# A minibinder for a glutamine amidotransferase domain

The target was a glutamine amidotransferase domain-containing protein from the TACK group of archaea, and the sequence used may represent just one of its domains.

Target sequence: MDFIPRCEVPLLGVCFGHQLLCTAFGAKTASLPNPVIDRFEQVNVIQTGDILSRFRKGQVVPLAEYHNDYVLKDSLENAGFNLIADSPSCEVEAVKHKNRLFFGVQFHPERITIGNETHPEGHQIIDNFYCNNVKRLGI

The binder was a 79-residue miniprotein.

Starting sequence: MSEEEEKKIIKLAKKAVEGVIAKNEELAKRIKVEAEIIPTKDLFKRLDEFDEEGALGVIIRPLDEEGEKVLLVAEFYKN

Backbone model:
Amino acid sequence: MDFIPRCEVPLLGVCFGHQLLCTAFGAKTASLPNPVIDRFEQVNVIQTGDILSRFRKGQVVPLAEYHNDYVLKDSLENAGFNLIADSPSCEVEAVKHKNRLFFGVQFHPERITIGNETHPEGHQIIDNFYCNNVKRLGI
Amino acid sequence: MSEEEEKKIIKLAKKAVEGVIAKNEELAKRIKVEAEIIPTKDLFKRLDEFDEEGALGVIIRPLDEEGEKVLLVAEFYKN
């Protein structure tokens, strides 16, 4: 059986970029009742694999957040996204498109230090994005 | 990829994101979009710089399967 899948160029939307990605596919946003201001949030993994590789379902991962708006969970199915993470403050923390290599995260994975607190898991998520979706040629 | 091809990609990406923002007229009045292509090895440093510059968010798109260069589209408040 020979199968050569077409590689789509992957995309990762971060914070406002995640919200733009979701709305471009028909999702909706709203304002949080209480803004998240520059802190590590306890993000719950709903679905592991791909950008959330090396995390287990139900694992709580500390990730940096600073946002006033969020994507509405009820609007994700119509936009073609699977919910892959949530948190106590935000019902949609991470999404994957069902048919495209498109991912969105509400947190800031690049920011791993706030004050004296350091949690490197955000960098792992960016590395997962590249490792699992940007194919290396020439092994 | 030539510098001319990269310039075209930057313009198209900026226009595409501006188009999504433009669906909300009030939002479009307040948001500016910047796009650039950088070596992937500089990604974390550039993301930190965007954060310091007050970026609201960023879109990260590798240019090809080799992942040597990455397109970044950042969103900011106009001032």
């Amino acid at each position: 059986m020979d199968f050569i899948p077409r590689c789509e160029v992957p995309l990762l939307g971060v914070c406002f970029g995640h919200q733009l990605l979701c709305t471009a596919f028909g999702a909706k946003t709203a304002s949080l009742p209480n803004p998240v201001i520059d802190r590590f949030e306890q993000v719950n993994v709903i679905q592991t694999g791909d950008i959330l590789s090396r995390f287990r379902k139900g694992q709580v991962v500390p990730l940096a957040e600073y946002h006033n708006d969020y994507v509405l969970k009820d609007s994700l199915e119509n936009a073609g996204f699977n919910l892959i993470a949530d948190s106590p403050s935000c019902e949609v923390e991470a999404v994957k498109h069902k048919n495209r290599l498109f991912f969105g995260v509400q947190f800031h994975p690049e920011r791993i230090t706030i004050g004296n607190e350091t949690h490197p898991e955000g960098h792992q998520i960016i590395d997962n994005f590249y490792c699992n979706n940007v194919k290396r040629l020439g092994i | 990829m030539s510098e001319e091809e990269e310039k075209k990609i930057i313009k198209l990406a900026k226009k595409a994101v501006e188009g999504v923002i433009a669906k909300n007229e009030e939002l479009a009045k307040r948001i500016k979009v910047e796009a650039e292509i950088i070596p992937t090895k500089d990604l974390f440093k550039r993301l930190d710089e965007f954060d310091e510059e007050g970026a609201l968010g960023v879109i990260i798109r590798p240019l090809d399967e080799e992942g040597e260069k990455v397109l970044l589209v950042a969103e900011f408040y106009k001032n």

The site centred on a target strand running from Leu11 to Val14. Helical residues including Phe16, Leu20 and Ala24 formed one flank, and His123, Ile126 and Tyr130 formed the other. The binder's second strand paired with the target backbone, while its helices covered the flanks.

All structures and effects here came from computation, and none was measured in the laboratory. Each mutant was compared with its parent, the best design up to that point.

## The third helix and the central strand

We began with Leu43His, in the binder's third helix, where leucine lay against target Tyr130. Predicted binding was much weaker. The model could no longer place the binder reliably, perhaps because a polar imidazole was a poor substitute for leucine beside the aromatic ring.

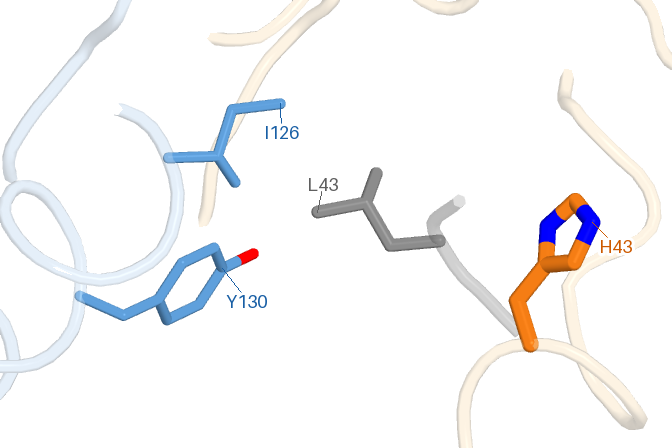
Leu43His overlaid on the parent's pose near target Ile126 and Tyr130, with the old side chain gray, the new one orange and target residues blue. These views use one predicted model apiece and draw its polar contacts as dashes; the description keeps to bonds found in a majority of the models.

Glu65Asp shortened a binder loop residue that grazed target Cys7 and the stretch from Val134 to Leu137. This was predicted to impair binding. Aspartate kept the charge but made no consistent contact, suggesting that reach mattered here.

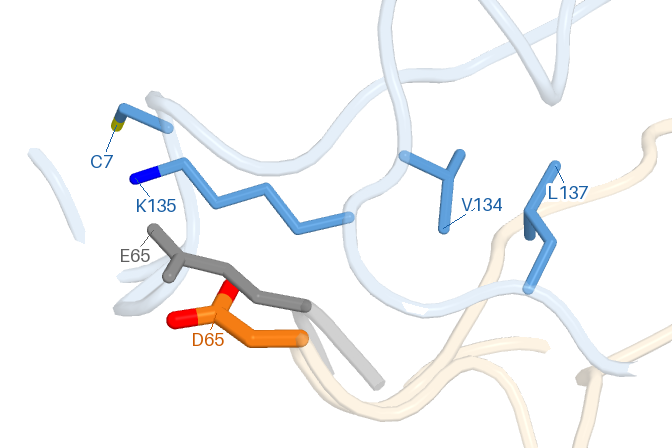
Glu65Asp with target Cys7, Val134, Lys135 and Leu137.

In the binder's second strand, Ile60Ala trimmed a residue that packed against target Leu12 and hydrogen-bonded to it, backbone to backbone. The mutation was predicted to be highly deleterious, and no dependable pose emerged. Alanine can make the same backbone bonds, so the likely losses were side-chain packing and isoleucine's preference for strands.

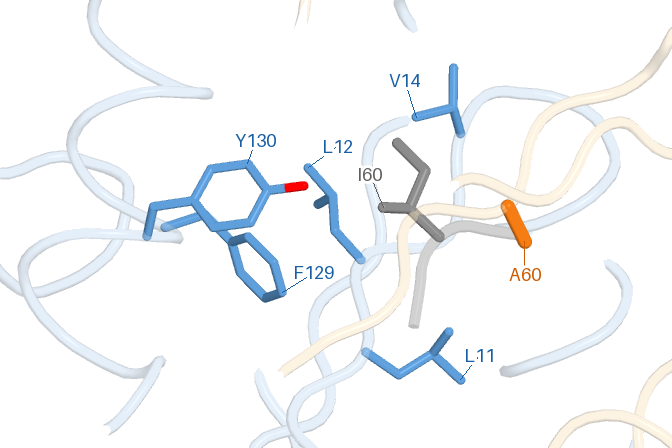
Ile60Ala with target Leu11, Leu12, Val14, Phe129 and Tyr130.

## The two flanks

The next mutant combined Ile21Tyr and Thr40Ala, at binder positions that touched target Leu20 and Tyr130, respectively. Predicted binding fell sharply, leaving the pose uncertain. Crowding on one flank or lost packing on the other could have been responsible.

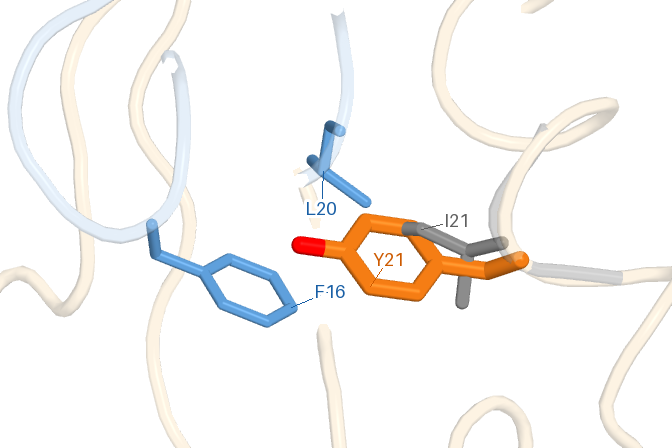
Ile21Tyr overlaid on the parent's pose, with target Phe16 and Leu20.

Leu27Ile and Phe44Ile also came together. The binder's Leu27 rested on target Phe16, and its Phe44 on His123 and Ile126. The pair was predicted to impair binding severely, and the model settled on no convincing complex. Both mutations put a β-branched residue into a helix, and one removed an aromatic ring, but their effects could not be separated.

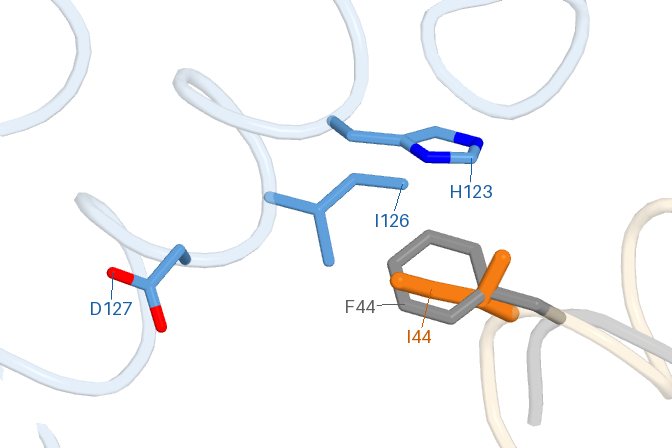
Phe44Ile with target His123, Ile126 and Asp127.

Asp48Phe replaced a third-helix residue of the binder that only skimmed target Glu110. Predicted binding was far weaker. The phenylalanine found no lasting partner on the target, and the contacts did not explain so large a loss.

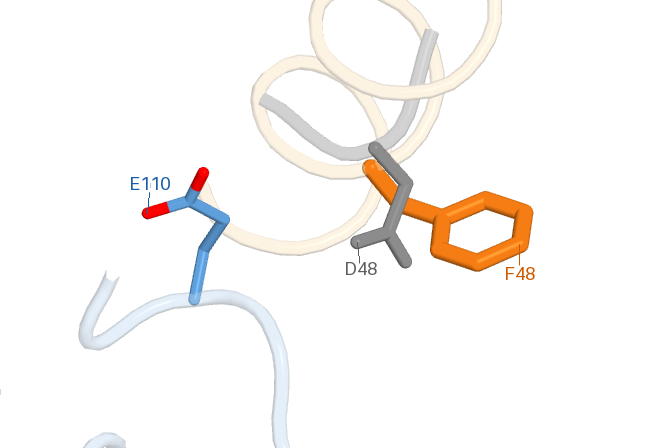
Asp48Phe with target Glu110.

## Around target Leu12 and Leu20

Ile60Tyr, at the binder's strand contact with target Leu12, was paired with Glu65Gln, in the loop that brushed target Lys135 and its neighbours. Together they were predicted to be strongly deleterious. No trustworthy pose remained. Tyrosine may have been too bulky for the strand interface, although the loop had also lost a charge.

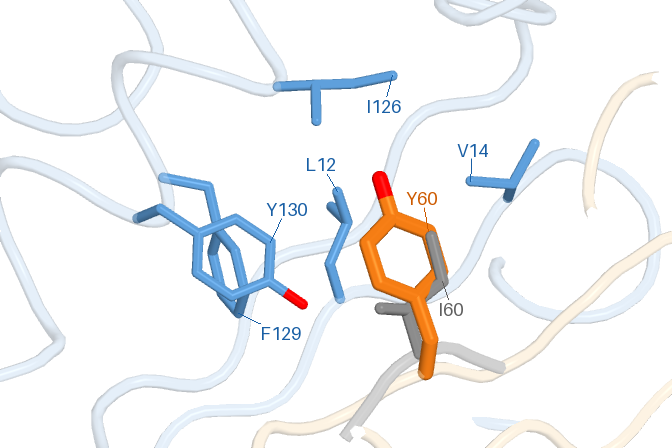
Ile60Tyr with target Leu12, Val14, Ile126, Phe129 and Tyr130.

Val17Met lengthened a side chain in the binder's first helix that was in marginal contact with target Leu20. Predicted binding dropped steeply, and the binder's placement became doubtful. So slight a contact offered little explanation, though methionine might have disturbed the binder's own packing.

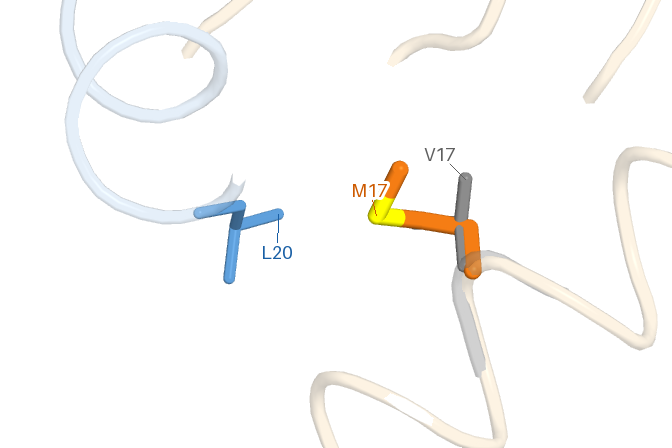
Val17Met overlaid on the parent's pose, with target Leu20.

## The surfaces around target His123 and Phe16

Phe44Glu put a charge in place of the binder ring that covered target His123 and Ile126. It was predicted to impair binding greatly. Glutamate still touched His123 but let go of Ile126. Elsewhere, binder Ile59 lost target Leu11 and binder Pro62 lost Tyr130, despite new contacts with target Phe3. A carboxylate was probably ill suited to covering hydrophobic Ile126, especially with acidic Asp127 nearby.

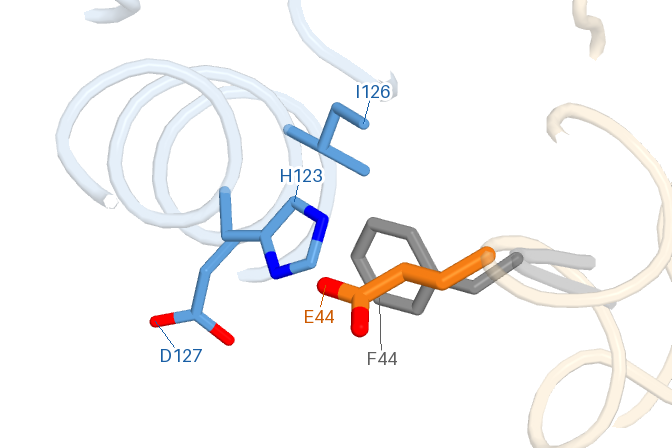
Phe44Glu with target His123, Ile126 and Asp127.

Glu75Phe altered the binder's third strand, where glutamate lay against target Phe16 and Leu20. Predicted binding was much stronger, and this mutant became the parent. The ring kept both contacts and added Gly17, so the gain plausibly came from covering a nonpolar patch without burying a charge. Elsewhere, binder Ala13 and Ala16 picked up target Phe3 and binder Asp51 packed on Arg111, while binder Arg61 stopped packing on Val9.

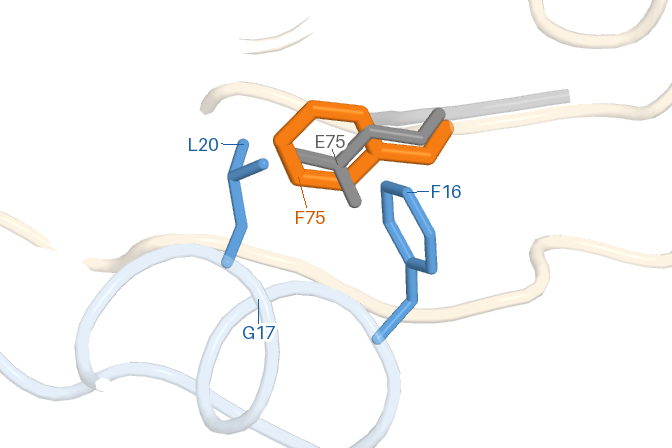
Glu75Phe with target Phe16, Gly17 and Leu20.

## The target's N-terminal segment and strand

With Phe75 in place, Ala16Ile enlarged a first-helix residue of the binder that touched target Phe3. The mutation was predicted to be neutral and was not kept. Isoleucine met the same ring, while binder Asp51 lost its packing on Arg111. The extra bulk apparently fitted but found nothing more to hold.

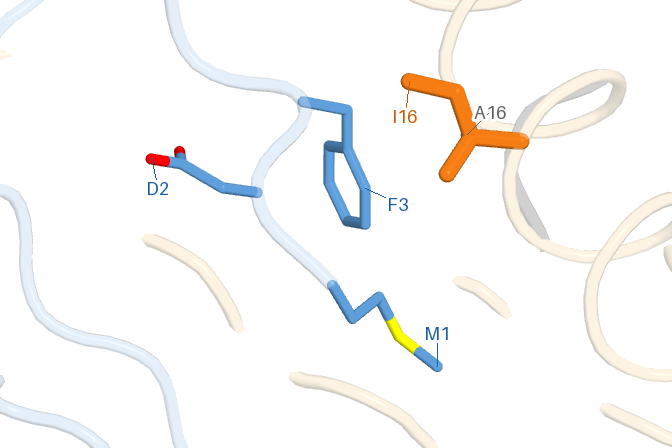
Ala16Ile with target Met1, Asp2 and Phe3.

Ile21Leu and Glu65Ile followed as a pair. Binder Ile21 touched target Leu20. In this parent, binder Glu65 formed a salt bridge with target Arg6 and a backbone hydrogen bond with Lys135, though it also sat near acidic Glu8. Predicted binding was far weaker, with no well-defined pose. Isoleucine could not supply that salt bridge, but the altered branching at position 21 may also have contributed.

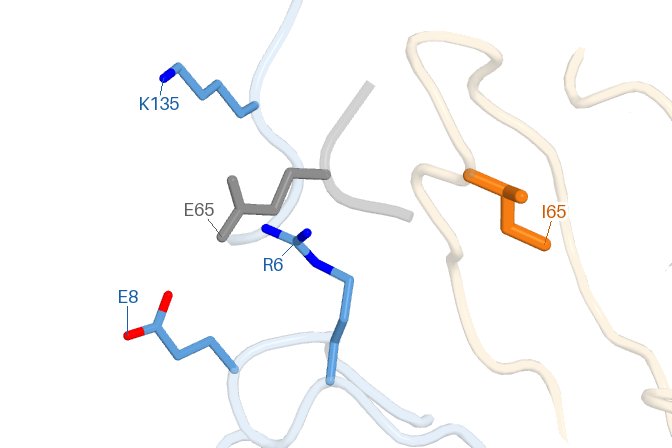
Glu65Ile overlaid on the parent's pose, with target Arg6, Glu8 and Lys135.

Ile60Thr returned to the binder residue paired with target Leu12. Predicted binding was essentially unchanged, so the parent stayed. Threonine preserved the backbone bond and packing, and it also touched and hydrogen-bonded to target Tyr130. Binder Val70 gained Tyr130 as Thr40 lost it, and some packing on target Phe3 and Arg111 disappeared. Unlike alanine and tyrosine, which were tried on the earlier parent, threonine shares isoleucine's compact β-branched shape, which may explain why it was tolerated.

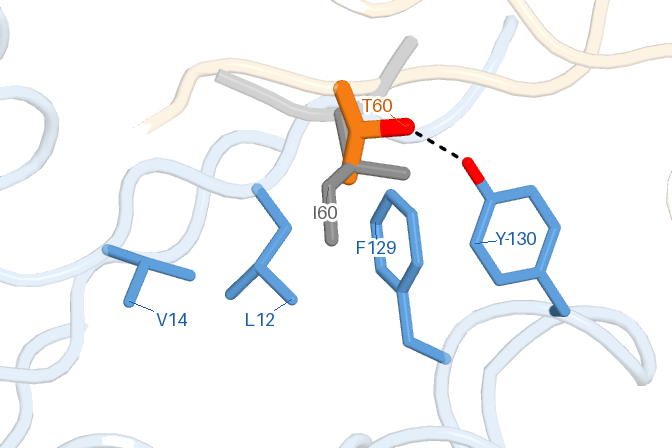
Ile60Thr with target Leu12, Val14, Phe129 and Tyr130.

## The charged edge

Asp51Glu extended a binder side chain that formed a salt bridge with target Arg111 while lying close to Glu110. This was predicted to be deleterious. Glutamate still packed on Arg111, but the salt bridge was gone, and its charge now approached target Asp38 as well as Glu110. The extra methylene seemed to carry the carboxylate toward repulsive neighbours.

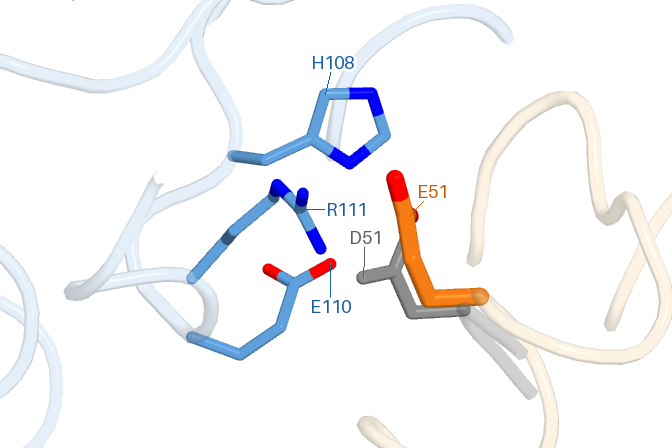
Asp51Glu with target His108, Glu110 and Arg111.

## The central strand and neighbouring helices

Gly57Leu added a side chain to the binder's second strand, where glycine lightly touched the target from Val14 to Gly17. Predicted binding weakened drastically. The binder adopted a different pose, with the leucine against target Pro10, Phe129, Tyr130, Asn133 and Val134. The original arrangement probably had no room for it.

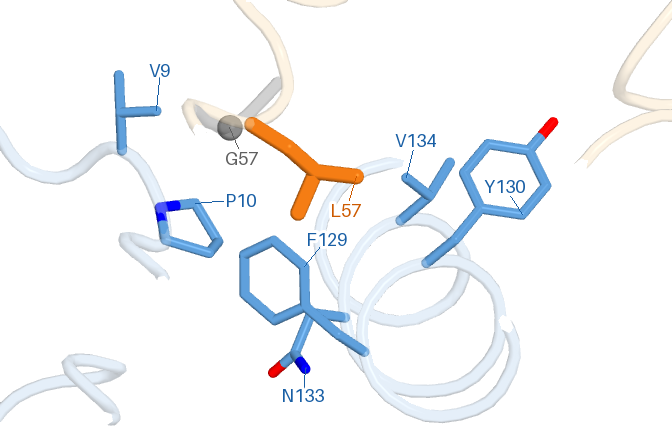
Gly57Leu, with the parent overlaid on the mutant's pose, near target Pro10, Phe129, Tyr130 and Val134.

Val20Trp was combined with Leu47Arg. The binder's Val20 nestled against target Met1, Leu20 and Ala24, and its Leu47 against Glu110. The combination was predicted to be very deleterious, and the model could not dock it with any certainty. Arginine might have complemented Glu110 and tryptophan might have overfilled the valine's space, but neither was tested alone.

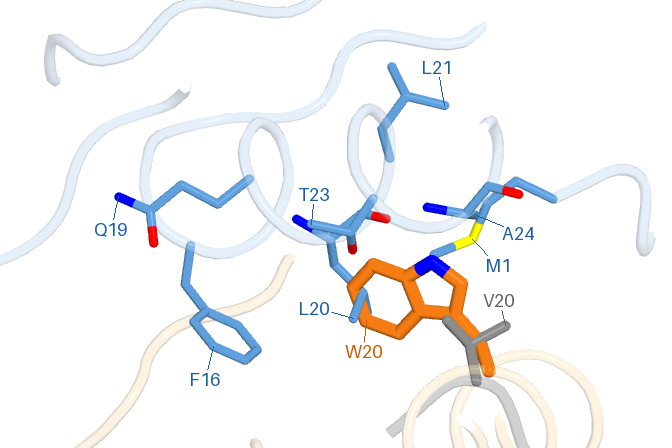
Val20Trp overlaid on the parent's pose, with target Met1, Phe16, Leu20 and Ala24.

Another mutant joined Val20Met, at that same contact with target Leu20 and Ala24, to Gly57Tyr, beside target Val14 to Gly17. It was predicted to impair binding heavily. The pose shifted, bringing the methionine to target Ile126 and the tyrosine to Pro10, Phe129, Tyr130 and Val134. The resemblance to Gly57Leu suggested that bulk at position 57 was enough to displace the binder.

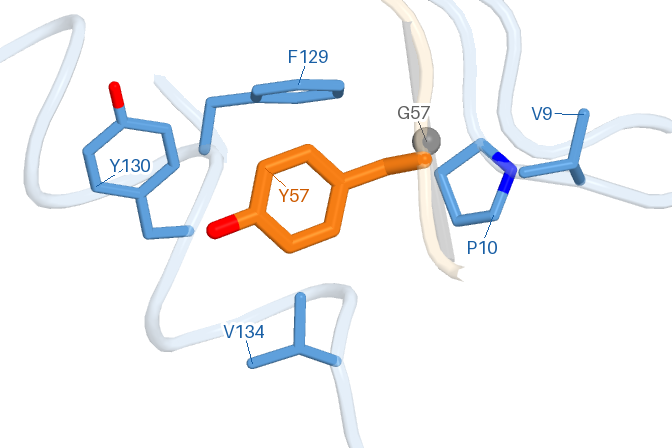
Gly57Tyr, with the parent overlaid on the mutant's pose, near target Val9, Pro10, Phe129, Tyr130 and Val134.

Phe44Tyr was paired with Arg61Met. Binder Phe44 covered target His123 and Ile126. Binder Arg61 packed on target Phe3, Ile4 and Leu11, hydrogen-bonded to the backbone of Met1 and Val9, and formed a salt bridge with Asp2, but lay near positively charged Arg100. The pair was predicted to improve binding, and both mutations were kept.

Tyrosine retained the ring's packing and added hydrogen bonds to target Asp127 and the His123 backbone. Methionine gave up arginine's polar contacts and packed on Val9 and Leu11, while binder Asp51 lost its packing on Arg111. The new hydrogen bonds, relief of repulsion from Arg100, or both could account for the gain.

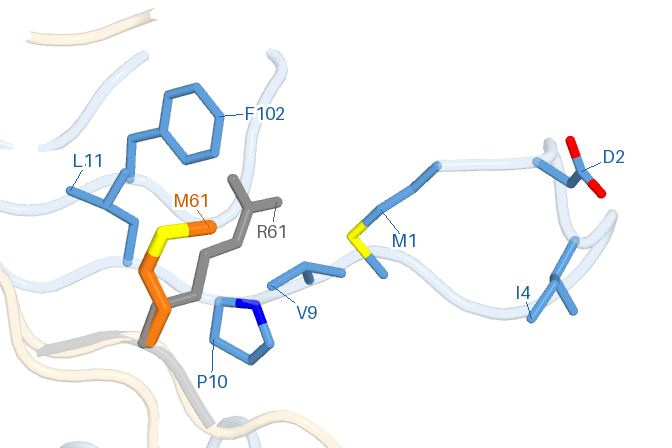
Arg61Met with target Met1, Asp2, Ile4, Val9 and Leu11.

## What the predictions favored

The best design carried Phe44Tyr, Arg61Met and Glu75Phe. Its interface was modelled with confidence, and its predicted binding was much stronger than that of the starting design.

Final sequence: MSEEEEKKIIKLAKKAVEGVIAKNEELAKRIKVEAEIIPTKDLYKRLDEFDEEGALGVIIMPLDEEGEKVLLVAFFYKN

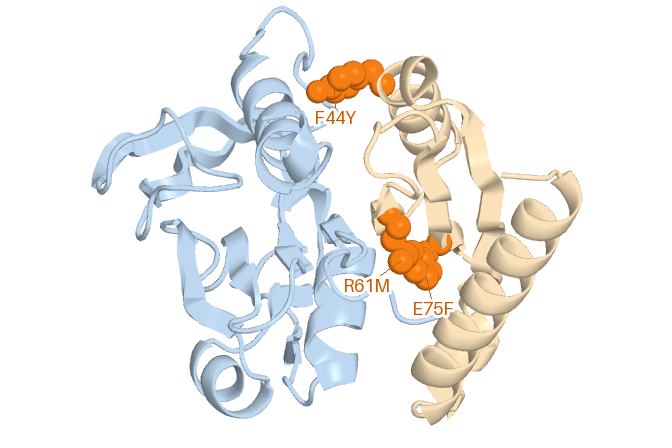
The final complex, with the target pale blue, the binder pale orange and side chains that differ from the start as orange spheres.

The predictions favored a binder strand whose Leu56, Val58 and Ile60 paired with the backbone of target Phe16, Val14 and Leu12. That strand fared best with glycine at position 57 and a β-branched residue at 60, while binder Ile59, Met61 and Pro62 supplied nonpolar packing.

On the flank around target Phe16 and Leu20, the clearest preference was for phenylalanine over glutamate at binder position 75, surrounded by the aliphatic Val20, Ile21, Leu27 and Ile31. On the other flank, the predictions favored leucine at 43 against target Tyr130 and an aromatic ring at 44 over His123 and Ile126, with tyrosine's hydroxyl a possible bonus. At the edges, length seemed to matter as well as charge, with aspartate preferred at binder position 51 and glutamate at 65.

The changes to avoid, by these predictions, were bulk at binder position 57, alanine at 60, histidine at 43, a carboxylate on either hydrophobic flank, and larger nonpolar residues at the glancing contacts 17 and 48.